# A nanobody against a putative restriction endonuclease domain

A phenylalanine on one of the target's helices is the landmark of this site, with leucines, isoleucines and a methionine nearby. The target is a putative restriction endonuclease domain-containing protein from the Bacteroidota/Chlorobiota group, and the binder is a 118-residue nanobody. Nothing here has been made or assayed, so all structures and binding effects are computed predictions.

Target sequence: MELEFPVVLKKLEVMTDDEFFAFCQANDSLELERDKNGNIVIVSPTGSKTGLRNVTLVGELYAWNKYHEFGYVFDSSTGFKLPNGATRSPDVAWIQKDRWEAIPEEQQEKFAPLCPDFVIELRSASDDLTYLQNKMEEYRENGCQLGWLIDRKGQQVFVYRPDQPVETIATFTQTLTAEPVLPGFTFDLTLLTR

Starting nanobody: QVQLQESGGGLVQPGGSLRLSCAASGSIDGIELMGWYRQVPGKERELVATIFQSGRAFFADSARGRFTISRGNAKNTVYLQMNNLKPEDTAVYYCWSIYVDEGVFFTWGQGTQVTVSS

Backbone model:
Amino acid sequence: MELEFPVVLKKLEVMTDDEFFAFCQANDSLELERDKNGNIVIVSPTGSKTGLRNVTLVGELYAWNKYHEFGYVFDSSTGFKLPNGATRSPDVAWIQKDRWEAIPEEQQEKFAPLCPDFVIELRSASDDLTYLQNKMEEYRENGCQLGWLIDRKGQQVFVYRPDQPVETIATFTQTLTAEPVLPGFTFDLTLLTR
Amino acid sequence: QVQLQESGGGLVQPGGSLRLSCAASGSIDGIELMGWYRQVPGKERELVATIFQSGRAFFADSARGRFTISRGNAKNTVYLQMNNLKPEDTAVYYCWSIYVDEGVFFTWGQGTQVTVSS
């Protein structure tokens, strides 16, 4: 029987933040998150093509950020403790410099207690679209200023901004912009068609 | 390519005990967790208990304090000790596992019936 990810382990006892961090370290063959109710969430591992596309996204953002030095870029291996209690690992995250640097170093070495300012979720072949849309709403509700849900299979991008309807970009022939959150950052969607 | 085989189900009086066993075979080195779901006919399966490769175990509220989960010496067998059984514990109990074998997979056993009758 094939498993459909994510697997949510509902109605089990809830761990503290320190216990959950240690638990993730002890079970490092699994990709683990925690929802707002404290349920352990086991997410799908990344396939080779998804890894290539993730690196492309991180790389383009890193190049922009290196030039501007406005913040810090994080890849899919990074987890964040959101204000609502969830612990989530977006495929790509960016955090404004002052916000990251205000986090004590001890917390920076664990799941940092903040929601990124910018997140990208890249839908893989195994990902349910509705689940990812709900995850993007969670980021938005927890303070994220810009979110991209990139649905390559559906050839669309959903753009999440505070207090606005979700914008849908229905083609992959254009360049995304990230104003005003990431001034001057652009991403050529055709880079993800390879 | 992990196969699971349950045993130990049966009929028991309220307040009684049963010990369920689940033996894994195949690609057992990749097992990340094993545990138990149960299902009453016409309802969805519900999680009862699970134990991760790390040894950390978790229990549903309905099981906490009455059930324990443990692993055998060879790590390919999981036991569910069920004490102080109640009629509402009557269900088919399924062993389940998540394992890594050129991908991440989820598998079920065939199920074993537990009946608690007054």

Nanobody numbering is sequential along the chain. Every swap is in the binder, and each trial is compared with the working design, the best so far.

## The helix face and the CDR3 flank

Trial 1 is Glu32→Val/Leu33→Trp/Arg56→Tyr/Val104→Met. On the target, these residues touch, respectively, Leu30, Ile42 (faintly), Met15 and Phe23, and Phe5 and Pro45. Once the swaps are made, the binder is predicted to grip far more loosely. Trp33 reaches target Val7, Leu9, Leu30 and Ile42, and Tyr56 hydrogen-bonds to target Lys11. However, the pose shifts, and binder Leu47 and Phe58 both lose target Leu12. The added bulk may disturb the fit, though no single swap can be blamed.

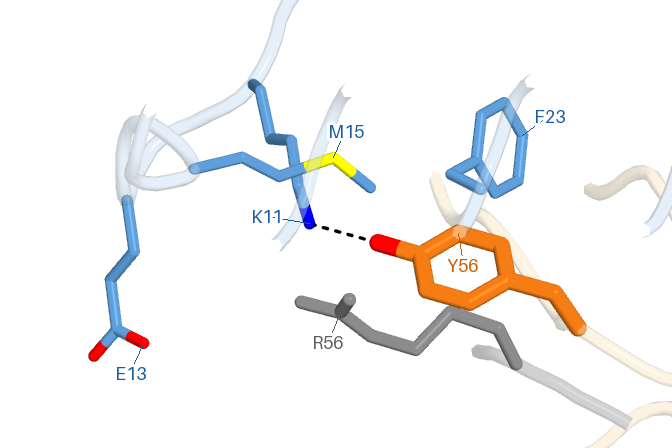
Arg56→Tyr near target Lys11, Glu13, Met15 and Phe23, with the old side chain gray, the new one orange and target residues blue. The close-ups each come from a single predicted structure, whose polar contacts are dashed; only those that persist from model to model count as bonds in the text.

Trial 2 takes Arg56→Asp, at the arginine lying against target Met15 and Phe23. The predicted verdict is an equivalent binder. Asp56 keeps Phe23 and loses Met15. Since the charge reverses with little effect, the arginine's positive charge seems dispensable.

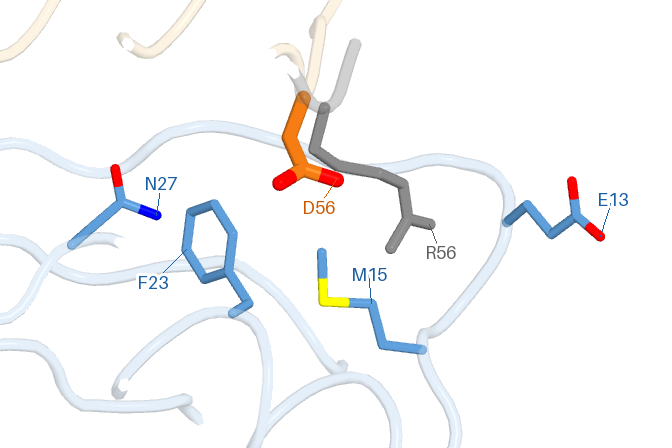
Arg56→Asp beside target Glu13, Met15, Phe23 and Asn27.

Trial 3 is Phe105→Tyr, at a CDR3 residue with no steady target contact. Here's what it does to predicted affinity: very little. The tyrosine finds no lasting partner either, which probably leaves its hydroxyl nothing to contribute.

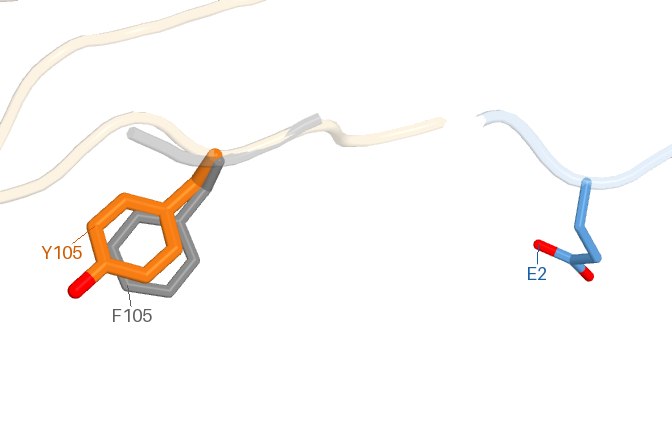
Phe105→Tyr near target Glu2.

Trial 4 combines Ala57→Val/Phe59→Tyr/Phe105→Ile/Phe106→Val. Ala57 and Phe59 graze the target around Glu13, Phe105 has no steady partner, and Phe106 rests on target Leu3. With these swaps, the modelled grip is about as tight as before. Tyr59 makes a backbone hydrogen bond to target Glu13, and Val106 touches target Leu3 and Phe5. These positions look tolerant, although opposing effects could cancel.

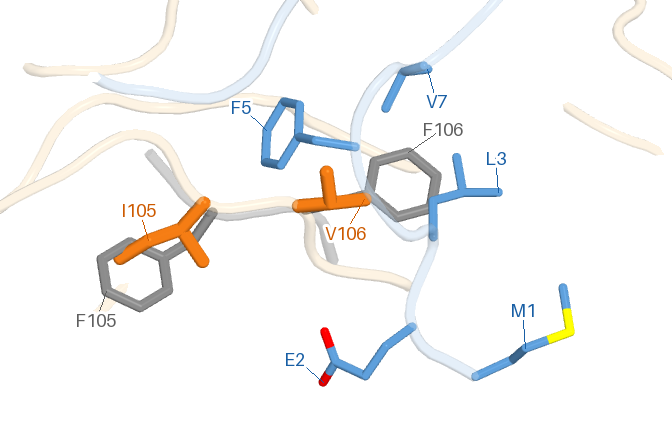
Phe106→Val and Phe105→Ile beside target Met1, Glu2, Leu3, Phe5 and Val7.

## The central hydrophobic patch

Trial 5 is Ile98→Phe, where the isoleucine sits against target Ile42. The computed verdict is an impaired binder. The ring keeps Ile42 and adds target Leu3, Val7 and Leu30, so lost contact is not the explanation. Perhaps a rigid aromatic fits this space less comfortably than a branched aliphatic.

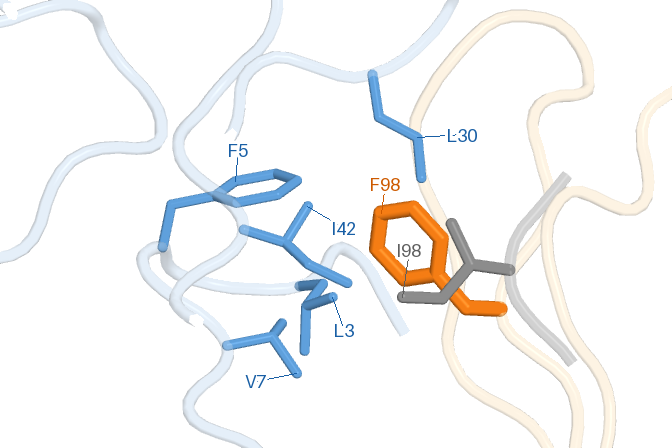
Ile98→Phe among target Leu3, Phe5, Val7, Leu30 and Ile42.

Trial 6 brings Phe52→Tyr/Phe58→Val/Trp96→Ile/Val104→Met. Phe52 lies among target Leu9, Phe23, Asn27 and Leu30, and Phe58 among target Leu12, Glu13, Met15, Phe23 and Ile40. Trp96 covers target Leu9, and Val104 meets target Phe5 and Pro45. Together the swaps lower predicted affinity sharply. No reliable binding arrangement emerges, so there are no new contacts to read. Altering several central aromatics at once plausibly removes too much of the fit, but their shares cannot be separated.

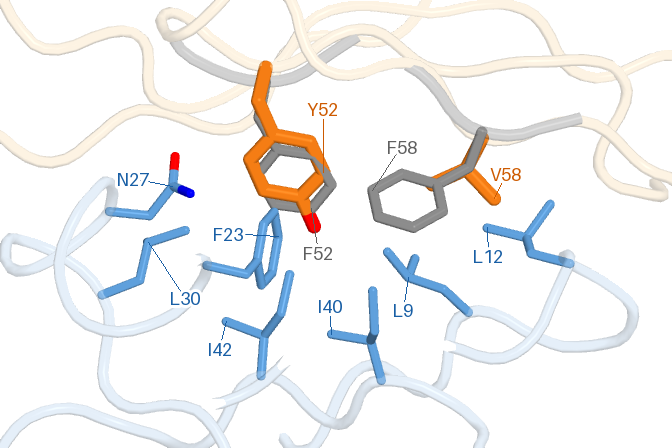
Phe52→Tyr and Phe58→Val, laid onto the earlier pose, with target Leu9, Leu12, Phe23, Asn27, Leu30, Ile40 and Ile42.

Trial 7 is Phe58→Leu, changing only the ring that spans target Leu12, Glu13, Met15, Phe23 and Ile40. Once it is made, the binder is expected to grip more tightly, and this becomes the working design. Leu58 touches just Leu12 and Glu13, but neighboring binder Phe59 now forms a backbone-to-backbone hydrogen bond with Glu13. Binder Ile98 and Phe106 also reach target Val7. The smaller hydrophobe may let the two backbones settle together.

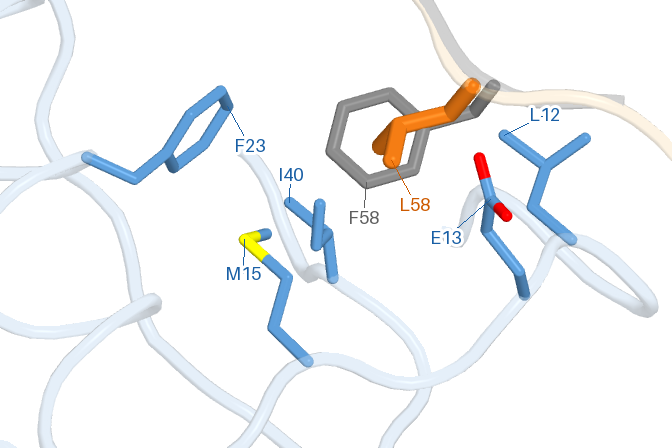
Phe58→Leu with target Leu12, Glu13, Met15, Phe23 and Ile40.

## The CDR3 loop

Trial 8 is Asp101→Gly, at a residue without a steady target partner. The model's verdict is an equivalent binder. Glycine makes no lasting contact either, suggesting that this side chain contributes little.

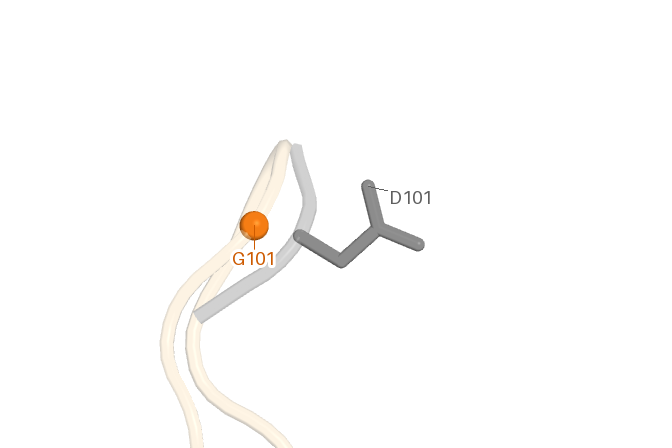
Asp101→Gly, with no target residue close enough to draw.

Trial 9, Val104→Ala, trims the residue touching target Phe5 and Pro45. Predicted affinity stays about the same. Alanine keeps both contacts, so a methyl group appears sufficient.

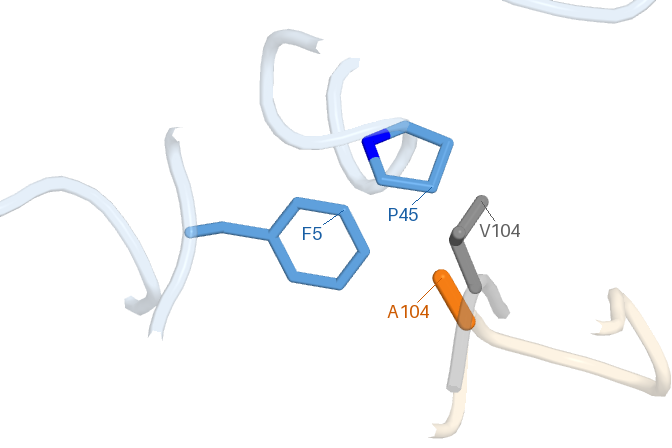
Val104→Ala against target Phe5 and Pro45.

Trial 10 is Phe106→Trp, where the phenylalanine now lies along target Leu3, Glu4, Phe5 and Val7. With tryptophan, the binder should hold about as tightly as the working design, by the prediction. The new ring trades those partners for target Met1, which suggests that the original packing is not essential.

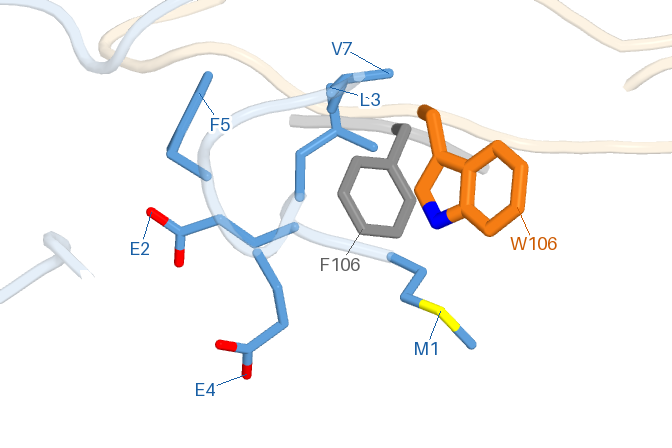
Phe106→Trp along the target stretch from Met1 to Val7.

## Around target Leu30 and Leu12, and the interface rim

Trial 11 is Phe52→Met, replacing the ring among target Leu9, Phe23, Asn27 and Leu30. The predicted verdict is a weaker binder. Met52 retains only Phe23, and binder Ser54 loses both target Ala26 and its hydrogen bond to target Asn27. A new salt bridge from binder Arg56 to target Glu19 does not make up the difference. The flat ring probably fills this space and steadies CDR2 better than a flexible chain can.

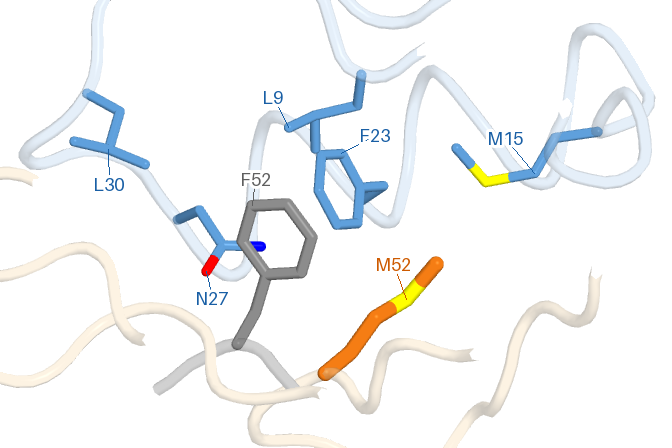
Phe52→Met with target Leu9, Met15, Phe23, Asn27 and Leu30.

Trial 12 is Phe105→Leu, again at a residue with no steady contact. It leaves computed affinity essentially unchanged. Leucine also stays clear of the target, consistent with a permissive position. The salt bridge from binder Arg64 to target Glu13 disappears without evident cost.

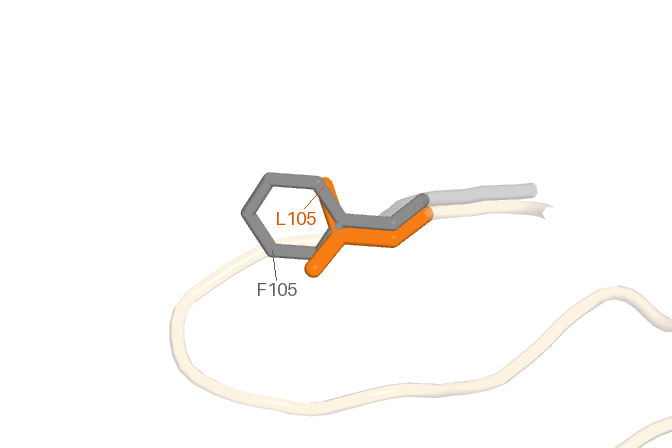
Phe105→Leu, with no target residue within drawing range.

Trial 13 is Glu32→Ile, at the CDR1 residue leaning on target Leu30. After this swap, the modelled grip is looser. Ile32 still touches Leu30, while binder Phe106 loses target Val7. The contacts explain little, but this spot may prefer a polar group, as Glu32 hydrogen-bonds to target Ser29 in some variants.

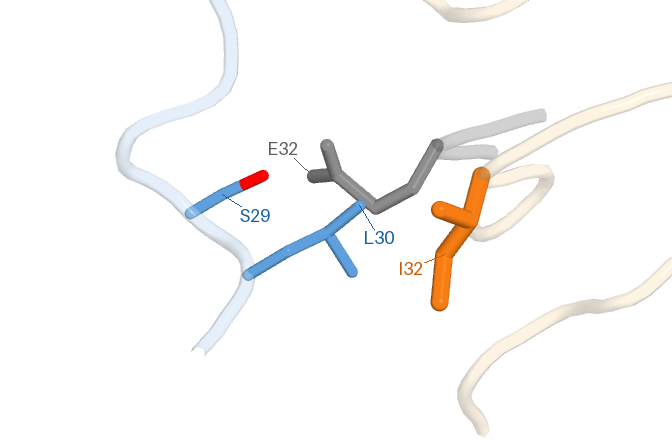
Glu32→Ile beside target Ser29 and Leu30.

Trial 14, Leu58→Gly, removes the side chain resting on target Leu12 and Glu13. The computed verdict is a severely impaired binder. Glycine only brushes Leu12, and binder Ile98 loses target Val7. An unfilled space and a floppier backbone are the likely costs. Position 58 seems to need some hydrophobic bulk, though less than phenylalanine supplies.

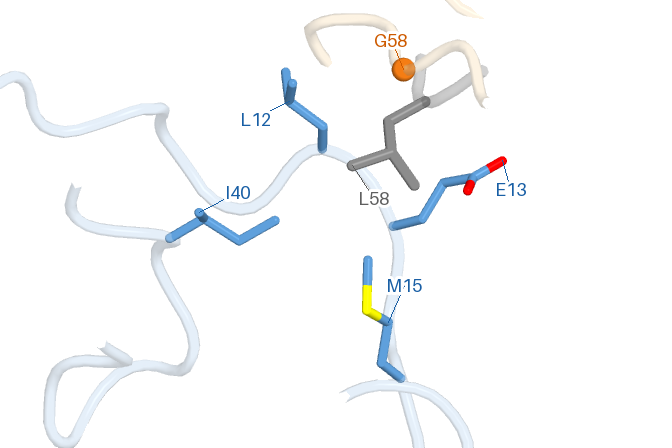
Leu58→Gly near target Leu12, Glu13, Met15 and Ile40.

## The target's N-terminal strand and the CDR2 contacts

Trial 15 combines Glu32→Asp/Arg56→Ser/Gly103→Tyr/Val104→Ala. Glu32 touches target Leu30, Arg56 target Met15 and Phe23, and Val104 target Phe5 and Pro45, while Gly103 has no steady partner. Here's what the set does: it raises predicted affinity, and all four swaps enter the working design.

The pose shifts. Asp32 keeps Leu30, and Ser56 keeps Phe23 while hydrogen-bonding to target Asn27. Tyr103 reaches target Glu2, Glu4 and Ser126, and Ala104 pairs its backbone with that of target Leu3. Binder Val100 gains target Phe5 and Leu30, and binder Leu58 gains Phe23. Closer engagement of the N-terminal strand may help, but no swap can be credited individually, and Val104→Ala alone made little difference earlier.

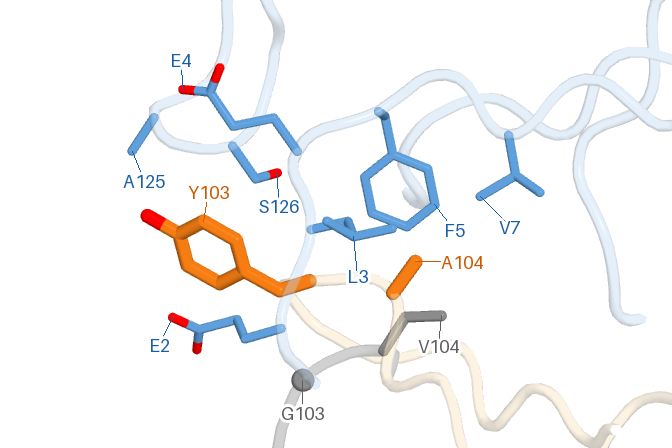
Val104→Ala and Gly103→Tyr, with the old binder laid onto the new pose, near target Glu2, Leu3, Glu4, Phe5, Val7, Ala125 and Ser126.

Trial 16 is Phe106→Glu. In the current pose, the phenylalanine touches target Leu3 and shares a backbone hydrogen bond with target Met1. Once the swap is made, the binder is predicted to grip more tightly, so it is carried forward. Glu106 keeps the same contacts, which leaves the gain unexplained. Possibly a polar side chain suits this edge, where the backbone supplies the hydrogen bond.

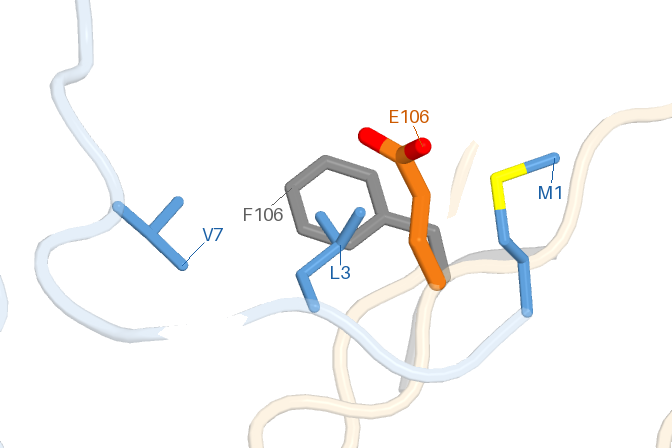
Phe106→Glu beside target Met1, Leu3 and Val7.

Trial 17 is Asp101→Glu, at a residue that now just skims target Phe5 and Pro45. The predicted verdict is a comparable binder. Glutamate is equally marginal, and together with the glycine result this suggests that position 101 matters little.

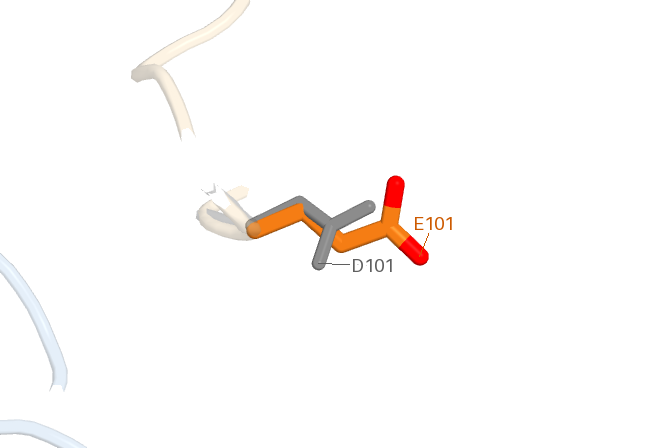
Asp101→Glu, with no target residue near enough to show.

Trial 18 is Leu58→Tyr, where leucine now contacts target Leu12, Glu13, Met15 and Phe23. The swap lowers computed affinity. Tyrosine keeps the other partners but loses Leu12. As with phenylalanine, an aromatic ring seems to fit here less well than leucine.

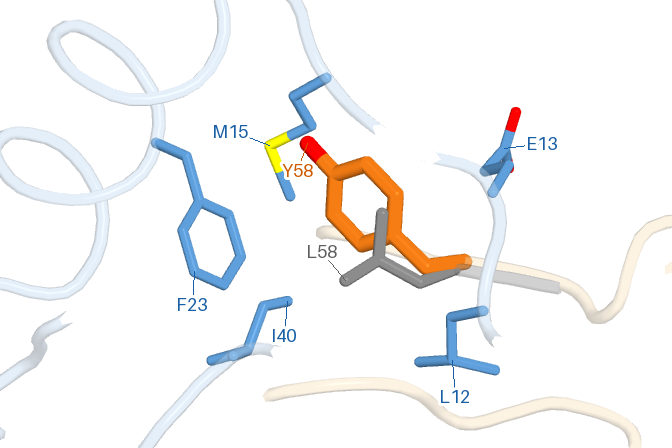
Leu58→Tyr with target Leu12, Glu13, Met15, Phe23 and Ile40.

## What this target wants

The best design is the one from trial 16, carrying Glu32→Asp/Arg56→Ser/Phe58→Leu/Gly103→Tyr/Val104→Ala/Phe106→Glu. It is predicted to bind far better than the start, with a confidently modelled interface.

Final nanobody: QVQLQESGGGLVQPGGSLRLSCAASGSIDGIDLMGWYRQVPGKERELVATIFQSGSALFADSARGRFTISRGNAKNTVYLQMNNLKPEDTAVYYCWSIYVDEYAFETWGQGTQVTVSS

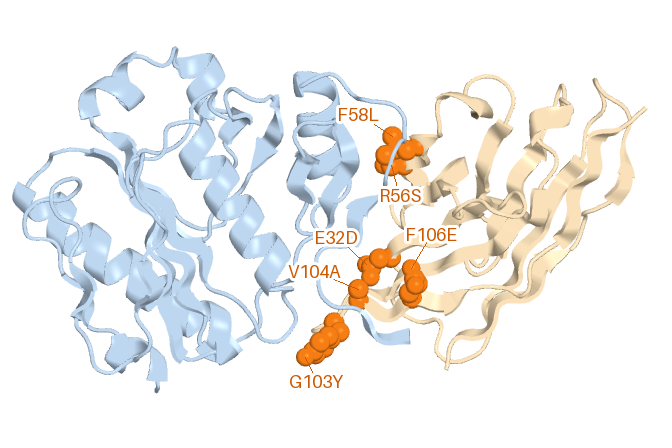
The final complex, with the target pale blue, the binder pale orange and side chains that differ from the start as orange spheres.

The predictions favor a well-fitted hydrophobic center. That means phenylalanine at binder position 52, against target Leu9, Phe23, Asn27 and Leu30, and leucine at 58, between target Leu12 and Phe23. Isoleucine is preferred to phenylalanine at 98. Binder Leu33, Leu47 and Trp96 also cover target Leu9, though none was varied alone.

Around that center, the favored design uses hydrogen bonds. Binder Ser54 and Ser56 meet target Asn27, and the backbones of binder residues 59, 104 and 106 pair with target Glu13, Leu3 and Met1. Glutamate is favored over phenylalanine at 106. Asp32, Ser56, Tyr103 and Ala104 are supported as a gain only as a set, while positions 101 and 105 tolerate the swaps tried.

The predictions argue against glycine or an aromatic at 58, methionine at 52, isoleucine at 32, and changing several central aromatics together. They also caution against adding bulk just to touch more of the target, since a broader footprint repeatedly comes with weaker modelled binding.